The target was the signal recognition particle 19 kDa protein from Thermoprotei.

Target sequence: MAKRIIVWPEYFDSTLPRRYGRRVPKELAIPLPSAEDIVSACTSLGLTCEEVKDKKYPRTWYRSRGCIVIEVEEDNAKKSDIVKAIARELSSRKSKDLLI

Starting binder sequence: HSKEELLRINREKMRIYDRIIQRLMGPHRKLEARADELEADGEPSSEDQEMIRILKMKMAGYAAMMDFNVAMDAEAEGEVDELEAQ

Co-folded model of the target and the binder:
């Protein structure tokens, strides 16, 4: 049975302090990530995910632009491991984009 | 300054920036609610359209002030993290 987890762009945002939503070290974060960036990262990791545009992150609602729902098939999959994997994917893509 | 003093300074900065952000949220929320009310009734009058424009311009000002303080908070957090890693 699939499990659904919610991740927010704020988790990966190097411009935010941790108490405003960032859940990864700045070294694994990128500035102002979009929901599209996160969906693309999920696809590269083989994860099924969907953007939900109507939701706002409470601590930054004035600039928040939705969340991403990820379907996870394994009962023992941890949200923190998935968040770290997404962060590593986002960070690697930013480096490639700057080179191009 | 000593490592302990720099940690205290930057943690104090983080508290100050957070307090400023929290005080800016109320005014922004009030402006947003007012704009939402004017937009909810379908086609606003030309007078209502102008008021919505003014409200959104003021909201953008509050958002910019919050963004600045969030960035300063994140910078102070980064200094704390760097010091704690030493």
């Amino acid at each position: 049975m699939a499990k659904r987890i919610i991740v927010w762009p704020e988790y990966f945002d190097s411009t935010l302090p941790r108490r405003y939503g960032r859940r990864v070290p700045k070294e694994l974060a990128i500035p102002l990530p979009s929901a599209e960036d996160i969906v693309s990262a999920c696809t590269s990791l083989g994860l099924t995910c969907e953007e939900v545009k109507d939701k706002k992150y409470p601590r930054t609602w004035y600039r928040s632009r939705g969340c991403i729902v990820i379907e996870v098939e394994e009962d023992n999959a941890k949200k923190s491991d998935i968040v770290k994997a997404i962060a590593r994917e986002l960070s690697s893509r930013k480096s490639k984009d700057l080179l191009i | 300054h000593s490592k302990e003093e720099l940690l205290r300074i930057n943690r104090e900065k983080m508290r100050i920036y957070d307090r400023i952000i929290q005080r800016l949220m109320g005014p922004h929320r009030k402006l947003e609610a007012r704009a939402d009310e004017l937009e909810a009734d379908g086609e606003p009058s030309s007078e209502d359209q102008e008021m919505i424009r003014i409200l959104k311009m003021k909201m953008a000002g509050y958002a910019a002030m919050m963004d600045f303080n969030v960035a300063m908070d994140a910078e102070a957090e980064g200094e704390v993290d760097e010091l704690e890693a030493q």

All structures and outcomes described here were computed predictions, not laboratory measurements.

## Design 1: position 15

Against the target, the Arg15 to Met form was predicted to perform on a par with the starting binder, which remained the reference, or best design so far. Both side chains, on the binder's first helix, only grazed the target's Arg19, so little seemed to depend on this position.

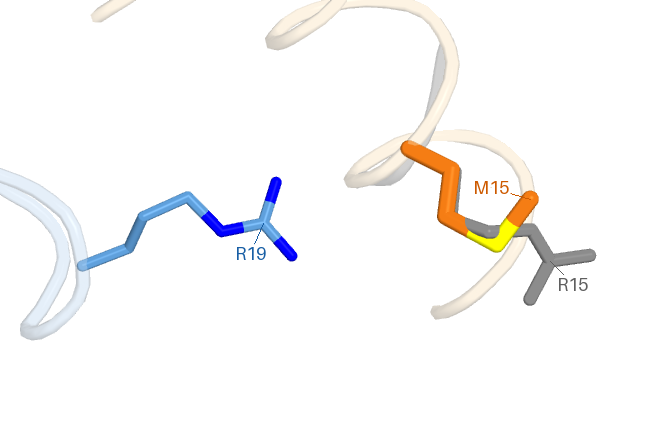
Arg15 to Met near the target's Arg19, with the old side chain in gray, the new one in orange and target residues in blue. The close-ups each come from a single predicted structure, whose polar contacts are dashed; some don't hold up in repeat predictions, and the text doesn't count them.

## Design 2: position 14

Introduced into the binder, Met14 to Glu left the predicted affinity about the same, and was not kept. Methionine had rested against the target's Arg19 and hydrogen-bonded to it through the backbone. Glutamate formed a salt bridge instead, apparently an even trade.

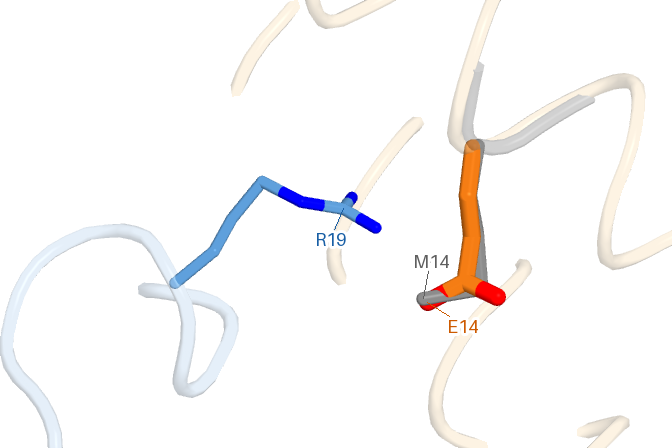
Met14 to Glu beside the target's Arg19.

## Design 3: positions 29 and 70

When Arg29 to Phe and Val70 to Ser were introduced together, predicted binding weakened greatly, and the reference stood. Arg29, on the first helix, had lain against the target's Trp61, and Val70, on the second, against its Tyr20. The mutant could not be placed reliably on the target. A small polar serine may have suited the aromatic surface poorly, but the two mutations could not be judged separately.

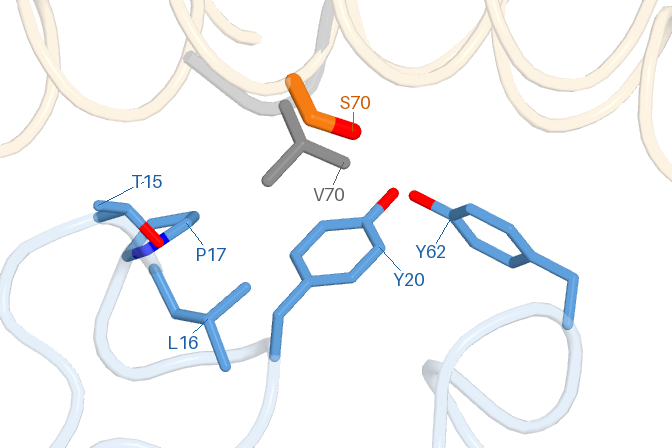
Val70 to Ser, overlaid on the reference pose, with the target's Leu16, Pro17, Tyr20 and Tyr62.

## Design 4: positions 28 and 60

His28 to Tyr with Ala60 to Glu made the binder stick more tightly in the prediction, and this design became the reference. Histidine had packed against the target's Tyr62, whereas the larger tyrosine ring also reached Trp61. On the second helix, Glu60 formed a salt bridge with the target's Arg63, where alanine had made no lasting contact. Some packing against the target's Arg19, Tyr20 and Tyr62 was lost elsewhere. Either mutation, or both, could have supplied the gain.

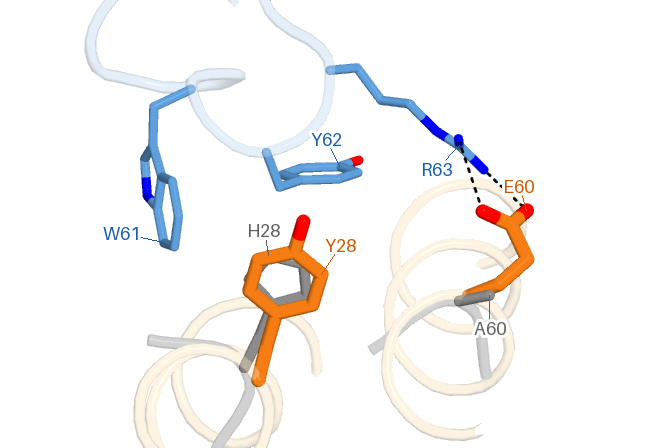
His28 to Tyr and Ala60 to Glu with the target's Trp61, Tyr62 and Arg63.

## Design 5: position 18

Against the target, the Asp18 to Asn form was predicted to perform far worse than the reference, and was discarded. Aspartate, on the first helix, had formed salt bridges with the target's Arg19 and Arg59 and a hydrogen bond with Tyr20. With asparagine, no dependable binding arrangement emerged. Since the two residues are nearly the same size, the negative charge was probably what mattered.

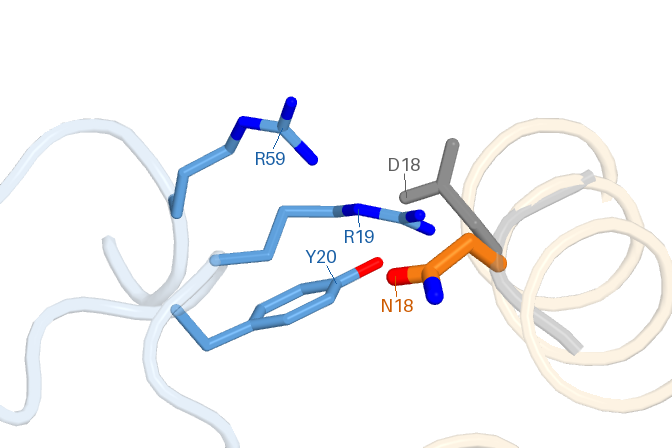
Asp18 to Asn, overlaid on the reference pose, with the target's Arg19, Tyr20 and Arg59.

## Design 6: position 70

Introduced into the binder, Val70 to Met gave a much improved predicted affinity, making this the new reference. Valine had touched the target's Leu16 and Tyr20. Methionine kept both and extended to Thr60 and Tyr62, suggesting that its long, flexible, nonpolar side chain filled space between the target's loops.

The binder's Asp18 and Asp67 also regained packing against Tyr20 and Tyr62, respectively, and its Glu32 hydrogen-bonded to Trp61. These gains came despite the loss of Met14's backbone hydrogen bond and the salt bridges from Asp18 to Arg59 and Glu60 to Arg63.

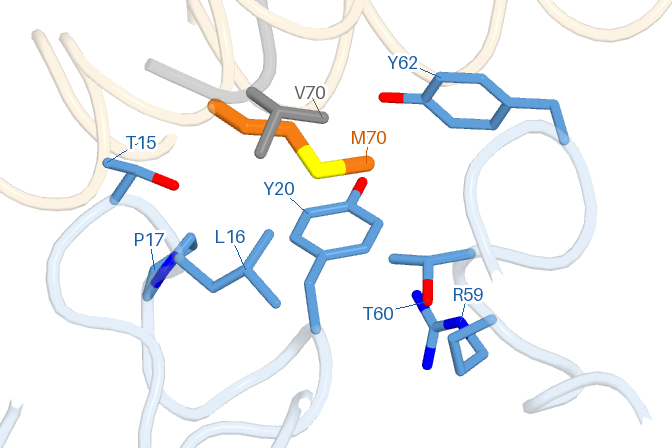
Val70 to Met among the target's Leu16, Tyr20, Thr60 and Tyr62.

## Design 7: position 21

When Ile21 to Val was introduced, binding was predicted to stay about the same, and isoleucine was retained. Both branched side chains packed against the target's Tyr20, so the extra carbon of isoleucine appeared dispensable.

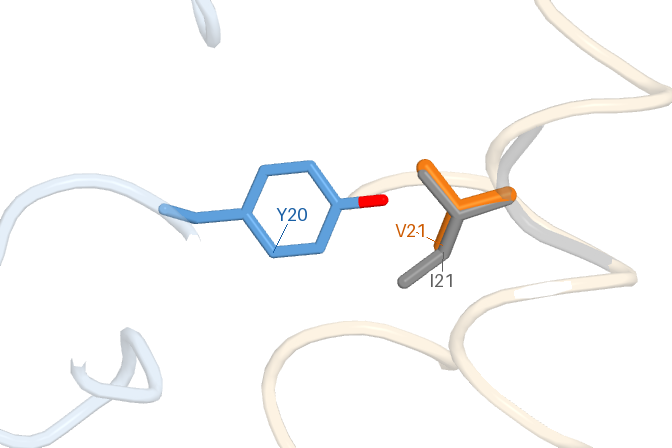
Ile21 to Val against the target's Tyr20.

## Design 8: position 29

Put simply, Arg29 to Glu made the modelled binder stick less tightly, and it was dropped. Glutamate still lay against the target's Trp61, but the hydrogen bond from the binder's Glu32 to that residue disappeared. An aromatic face generally suits a positive charge better than a negative one, and Glu29 may also have repelled Glu32, a helical turn away.

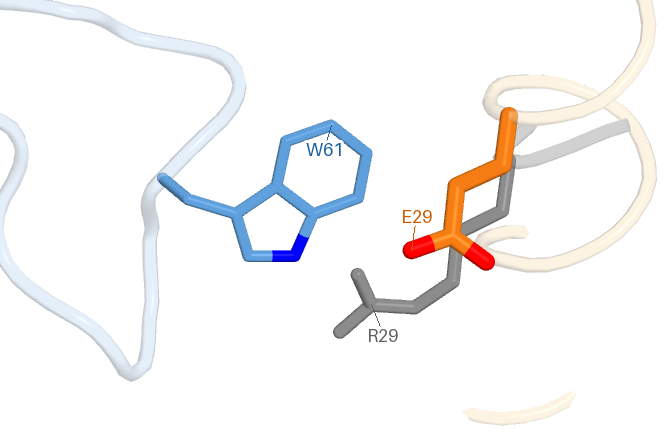
Arg29 to Glu beside the target's Trp61.

## Design 9: position 73

Against the target, the Asp73 to Gln form was predicted to outperform the reference, and it took its place. Both residues packed from the second helix onto the target's Pro17, so the contacts did not explain the gain. Glutamine's greater tendency to form helices may have helped.

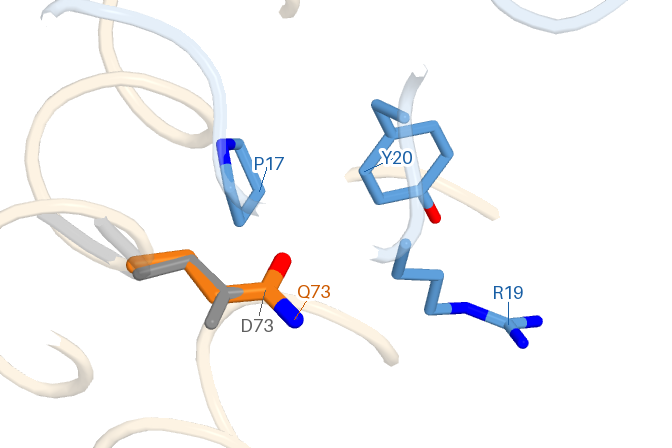
Asp73 to Gln near the target's Pro17, Arg19 and Tyr20.

## Design 10: position 28

Introduced into the binder, Tyr28 to Pro compromised the predicted affinity, so tyrosine stayed. Proline still touched the target's Trp61 but lost tyrosine's packing against Tyr62 and its hydrogen bond to that residue's backbone. The binder's Met25 also left Trp61, although Glu32 gained a salt bridge with the target's Lys56. Lacking a backbone amide hydrogen, proline may have disturbed the helix as well.

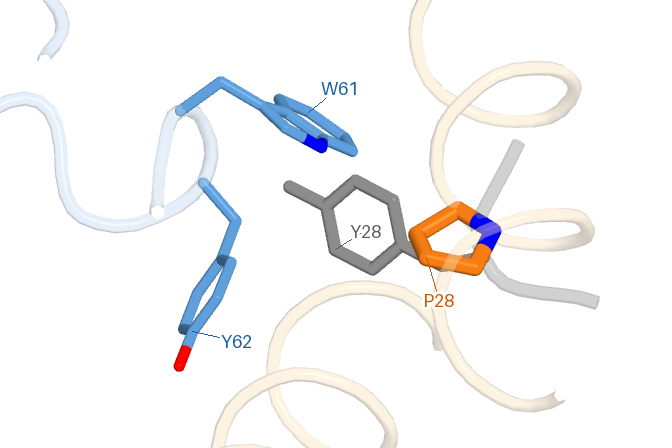
Tyr28 to Pro with the target's Trp61 and Tyr62.

## Design 11: positions 22 and 74

When Gln22 to Glu and Ala74 to Phe were introduced, binding was predicted to weaken sharply, and neither was kept. Position 22 exchanged a hydrogen bond to the target's Tyr20 for a salt bridge with Arg19. Ala74 had sat against the target's Leu16 and Pro17, and phenylalanine additionally reached Ser14, Thr15 and Lys26.

The binder's Gln73 gained packing against Tyr20, but Asp18 lost it, and Met70 came away from Leu16. The bulky ring may have pried apart a close fit, though its effect was not isolated.

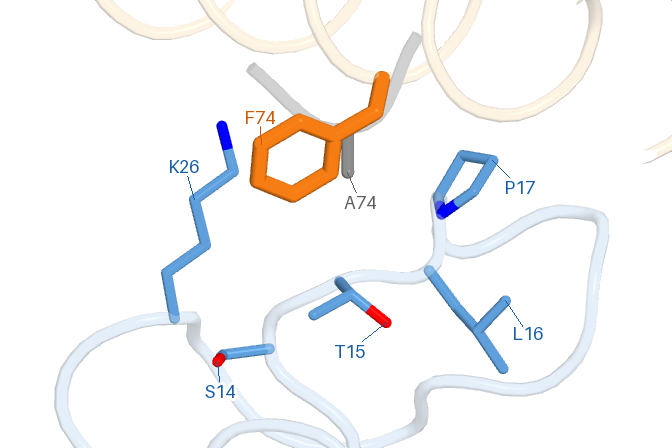
Ala74 to Phe with the target's Ser14, Thr15, Leu16, Pro17 and Lys26.

## Design 12: position 64

Ala64 to Thr left the binder sticking about as tightly as before in the prediction, and the reference was unchanged. Both residues merely brushed the target's Arg63, consistent with a tolerant position at the rim of the interface.

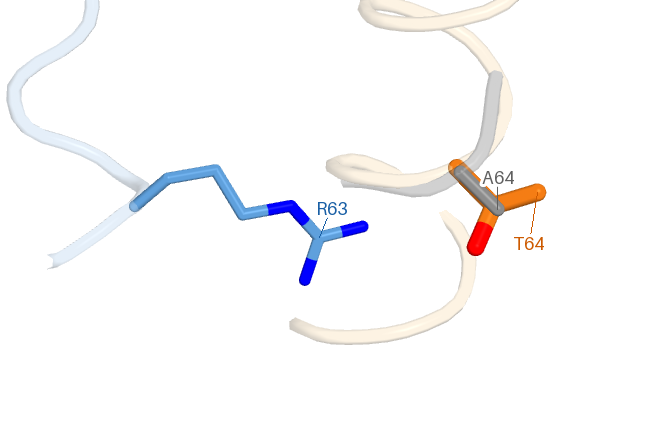
Ala64 to Thr near the target's Arg63.

## Design 13: position 28

Against the target, the Tyr28 to His form was predicted to perform on a par with the reference, which kept its tyrosine. The restored histidine now packed against both Trp61 and Tyr62 of the target, without the hydrogen bond to the Tyr62 backbone. In this background that bond seemed unnecessary, and either ring served.

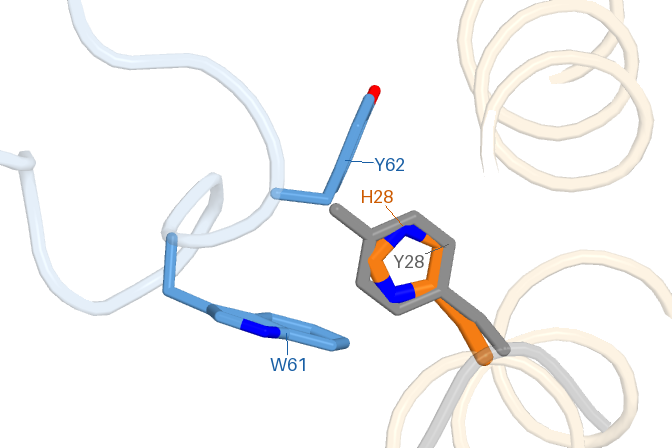
Tyr28 to His with the target's Trp61 and Tyr62.

## Design 14: positions 22 and 25

Introduced together, Gln22 to Arg and Met25 to Phe lowered the predicted affinity and were set aside. Arginine gave up glutamine's hydrogen bond to the target's Tyr20 and brought a positive charge close to Arg19. Phenylalanine packed against the target's Trp61, as methionine had. Charge repulsion was a plausible cause, but a cost from the ring could not be excluded.

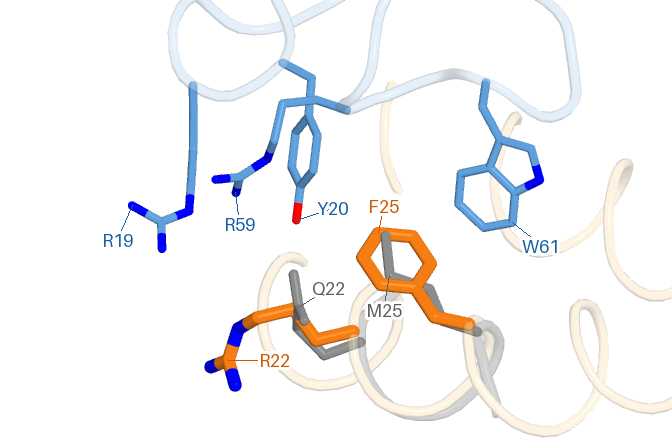
Gln22 to Arg and Met25 to Phe with the target's Arg19, Tyr20 and Trp61.

## Design 15: position 77

When Glu77 to Trp was introduced, predicted binding fell steeply, and glutamate was retained. From the second helix it had formed salt bridges with the target's Arg18 and Arg22, hydrogen-bonded to the Arg18 backbone and packed against Pro17 and Arg18. The mutant had no convincing placement on the target, probably because a bulky, neutral ring could not replace this charged network.

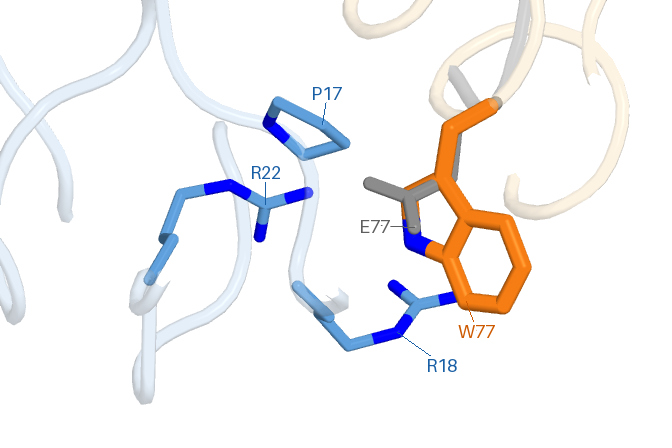
Glu77 to Trp, overlaid on the reference pose, with the target's Pro17, Arg18 and Arg22.

## Design 16: positions 28 and 81

Tyr28 to Leu with Asp81 to Thr made the modelled binder stick far less tightly, and the pair was rejected. Leucine kept the packing against the target's Trp61 and Tyr62 but not the backbone hydrogen bond. Threonine lost aspartate's salt bridge with the target's Arg18. The binder's Glu32 and Ala74 gained contacts, while Asp18, Met25 and Met70 lost packing against the target's aromatic residues.

Histidine had managed without the hydrogen bond at position 28, so the missing ring or the missing charge, or both, offered a likelier explanation.

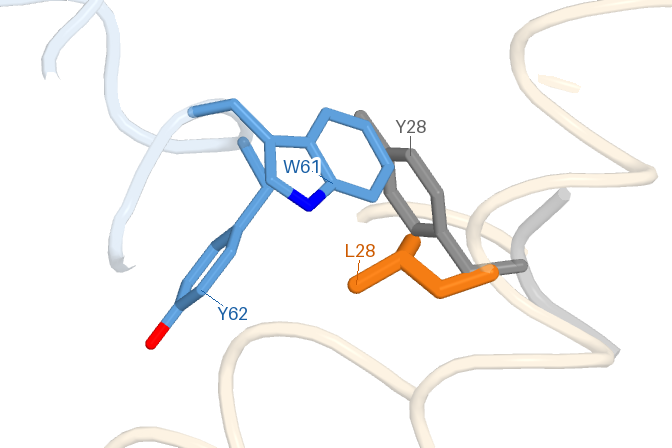
Tyr28 to Leu with the target's Trp61 and Tyr62.

## Design 17: positions 64 and 67

Against the target, the form carrying Ala64 to Glu and Asp67 to Tyr was predicted to perform far worse than the reference, and was not adopted. Asp67 had packed against and hydrogen-bonded to the target's Tyr62 and formed a salt bridge with Arg63. Tyrosine lost both polar interactions, instead packing against Thr60, Tyr62 and Arg63 and hydrogen-bonding to the Thr60 backbone. Glu64, whose predecessor had scarcely reached Arg63, lay against Tyr62. The added packing may not have repaid the lost salt bridge, although either mutation could have been responsible.

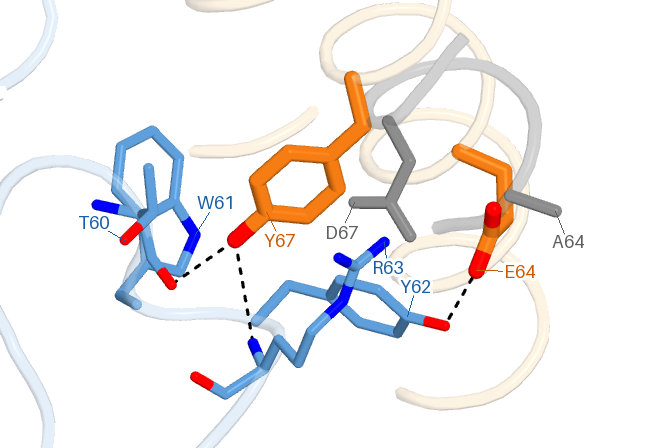
Ala64 to Glu and Asp67 to Tyr with the target's Thr60, Trp61, Tyr62 and Arg63.

## What the target favored

The best binder was design 9, which carried His28 to Tyr, Ala60 to Glu, Val70 to Met and Asp73 to Gln. It was predicted to bind far better than the starting binder, with a confidently modelled interface.

Final binder sequence: HSKEELLRINREKMRIYDRIIQRLMGPYRKLEARADELEADGEPSSEDQEMIRILKMKMEGYAAMMDFNMAMQAEAEGEVDELEAQ

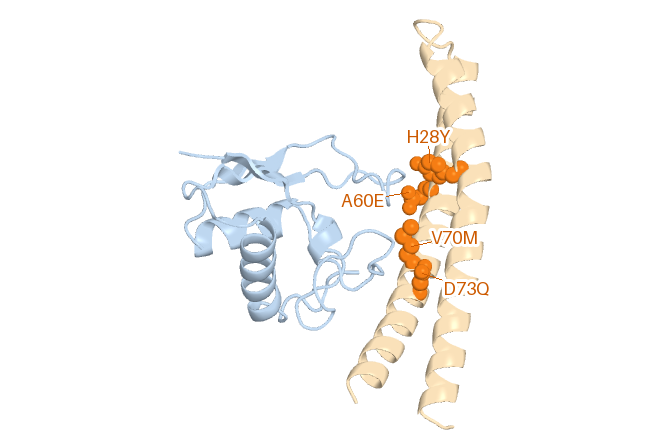
The final complex, with the target in pale blue, the binder in pale orange and the side chains that differ from the start as orange spheres.

The target presented loops rich in arginines and aromatic rings. The predictions favored acidic binder residues opposite the arginines, most clearly Asp18 at Arg19 and Glu77 at Arg18 and Arg22. In the best design, the binder's Glu60 and Asp67 also paired with Arg63, and its Asp81 with Arg18, though none of these was tested alone.

For packing, the predictions favored a long nonpolar side chain at binder position 70, where methionine spanned the target's Leu16, Tyr20, Thr60 and Tyr62. They also favored tyrosine or histidine at 28 and arginine at 29 against Trp61, and glutamine over aspartate at 73. Binder positions 14, 15, 21 and 64 tolerated the single substitutions tried.

The predictions argued against removing the charge at 18 or 77, and against proline at 28 or glutamate at 29. Less certainly, since the evidence came from paired mutations, they disfavored a positive charge at 22, serine at 70 and bulky rings at 67 or 74, where touching more of the target did not bring better predicted binding.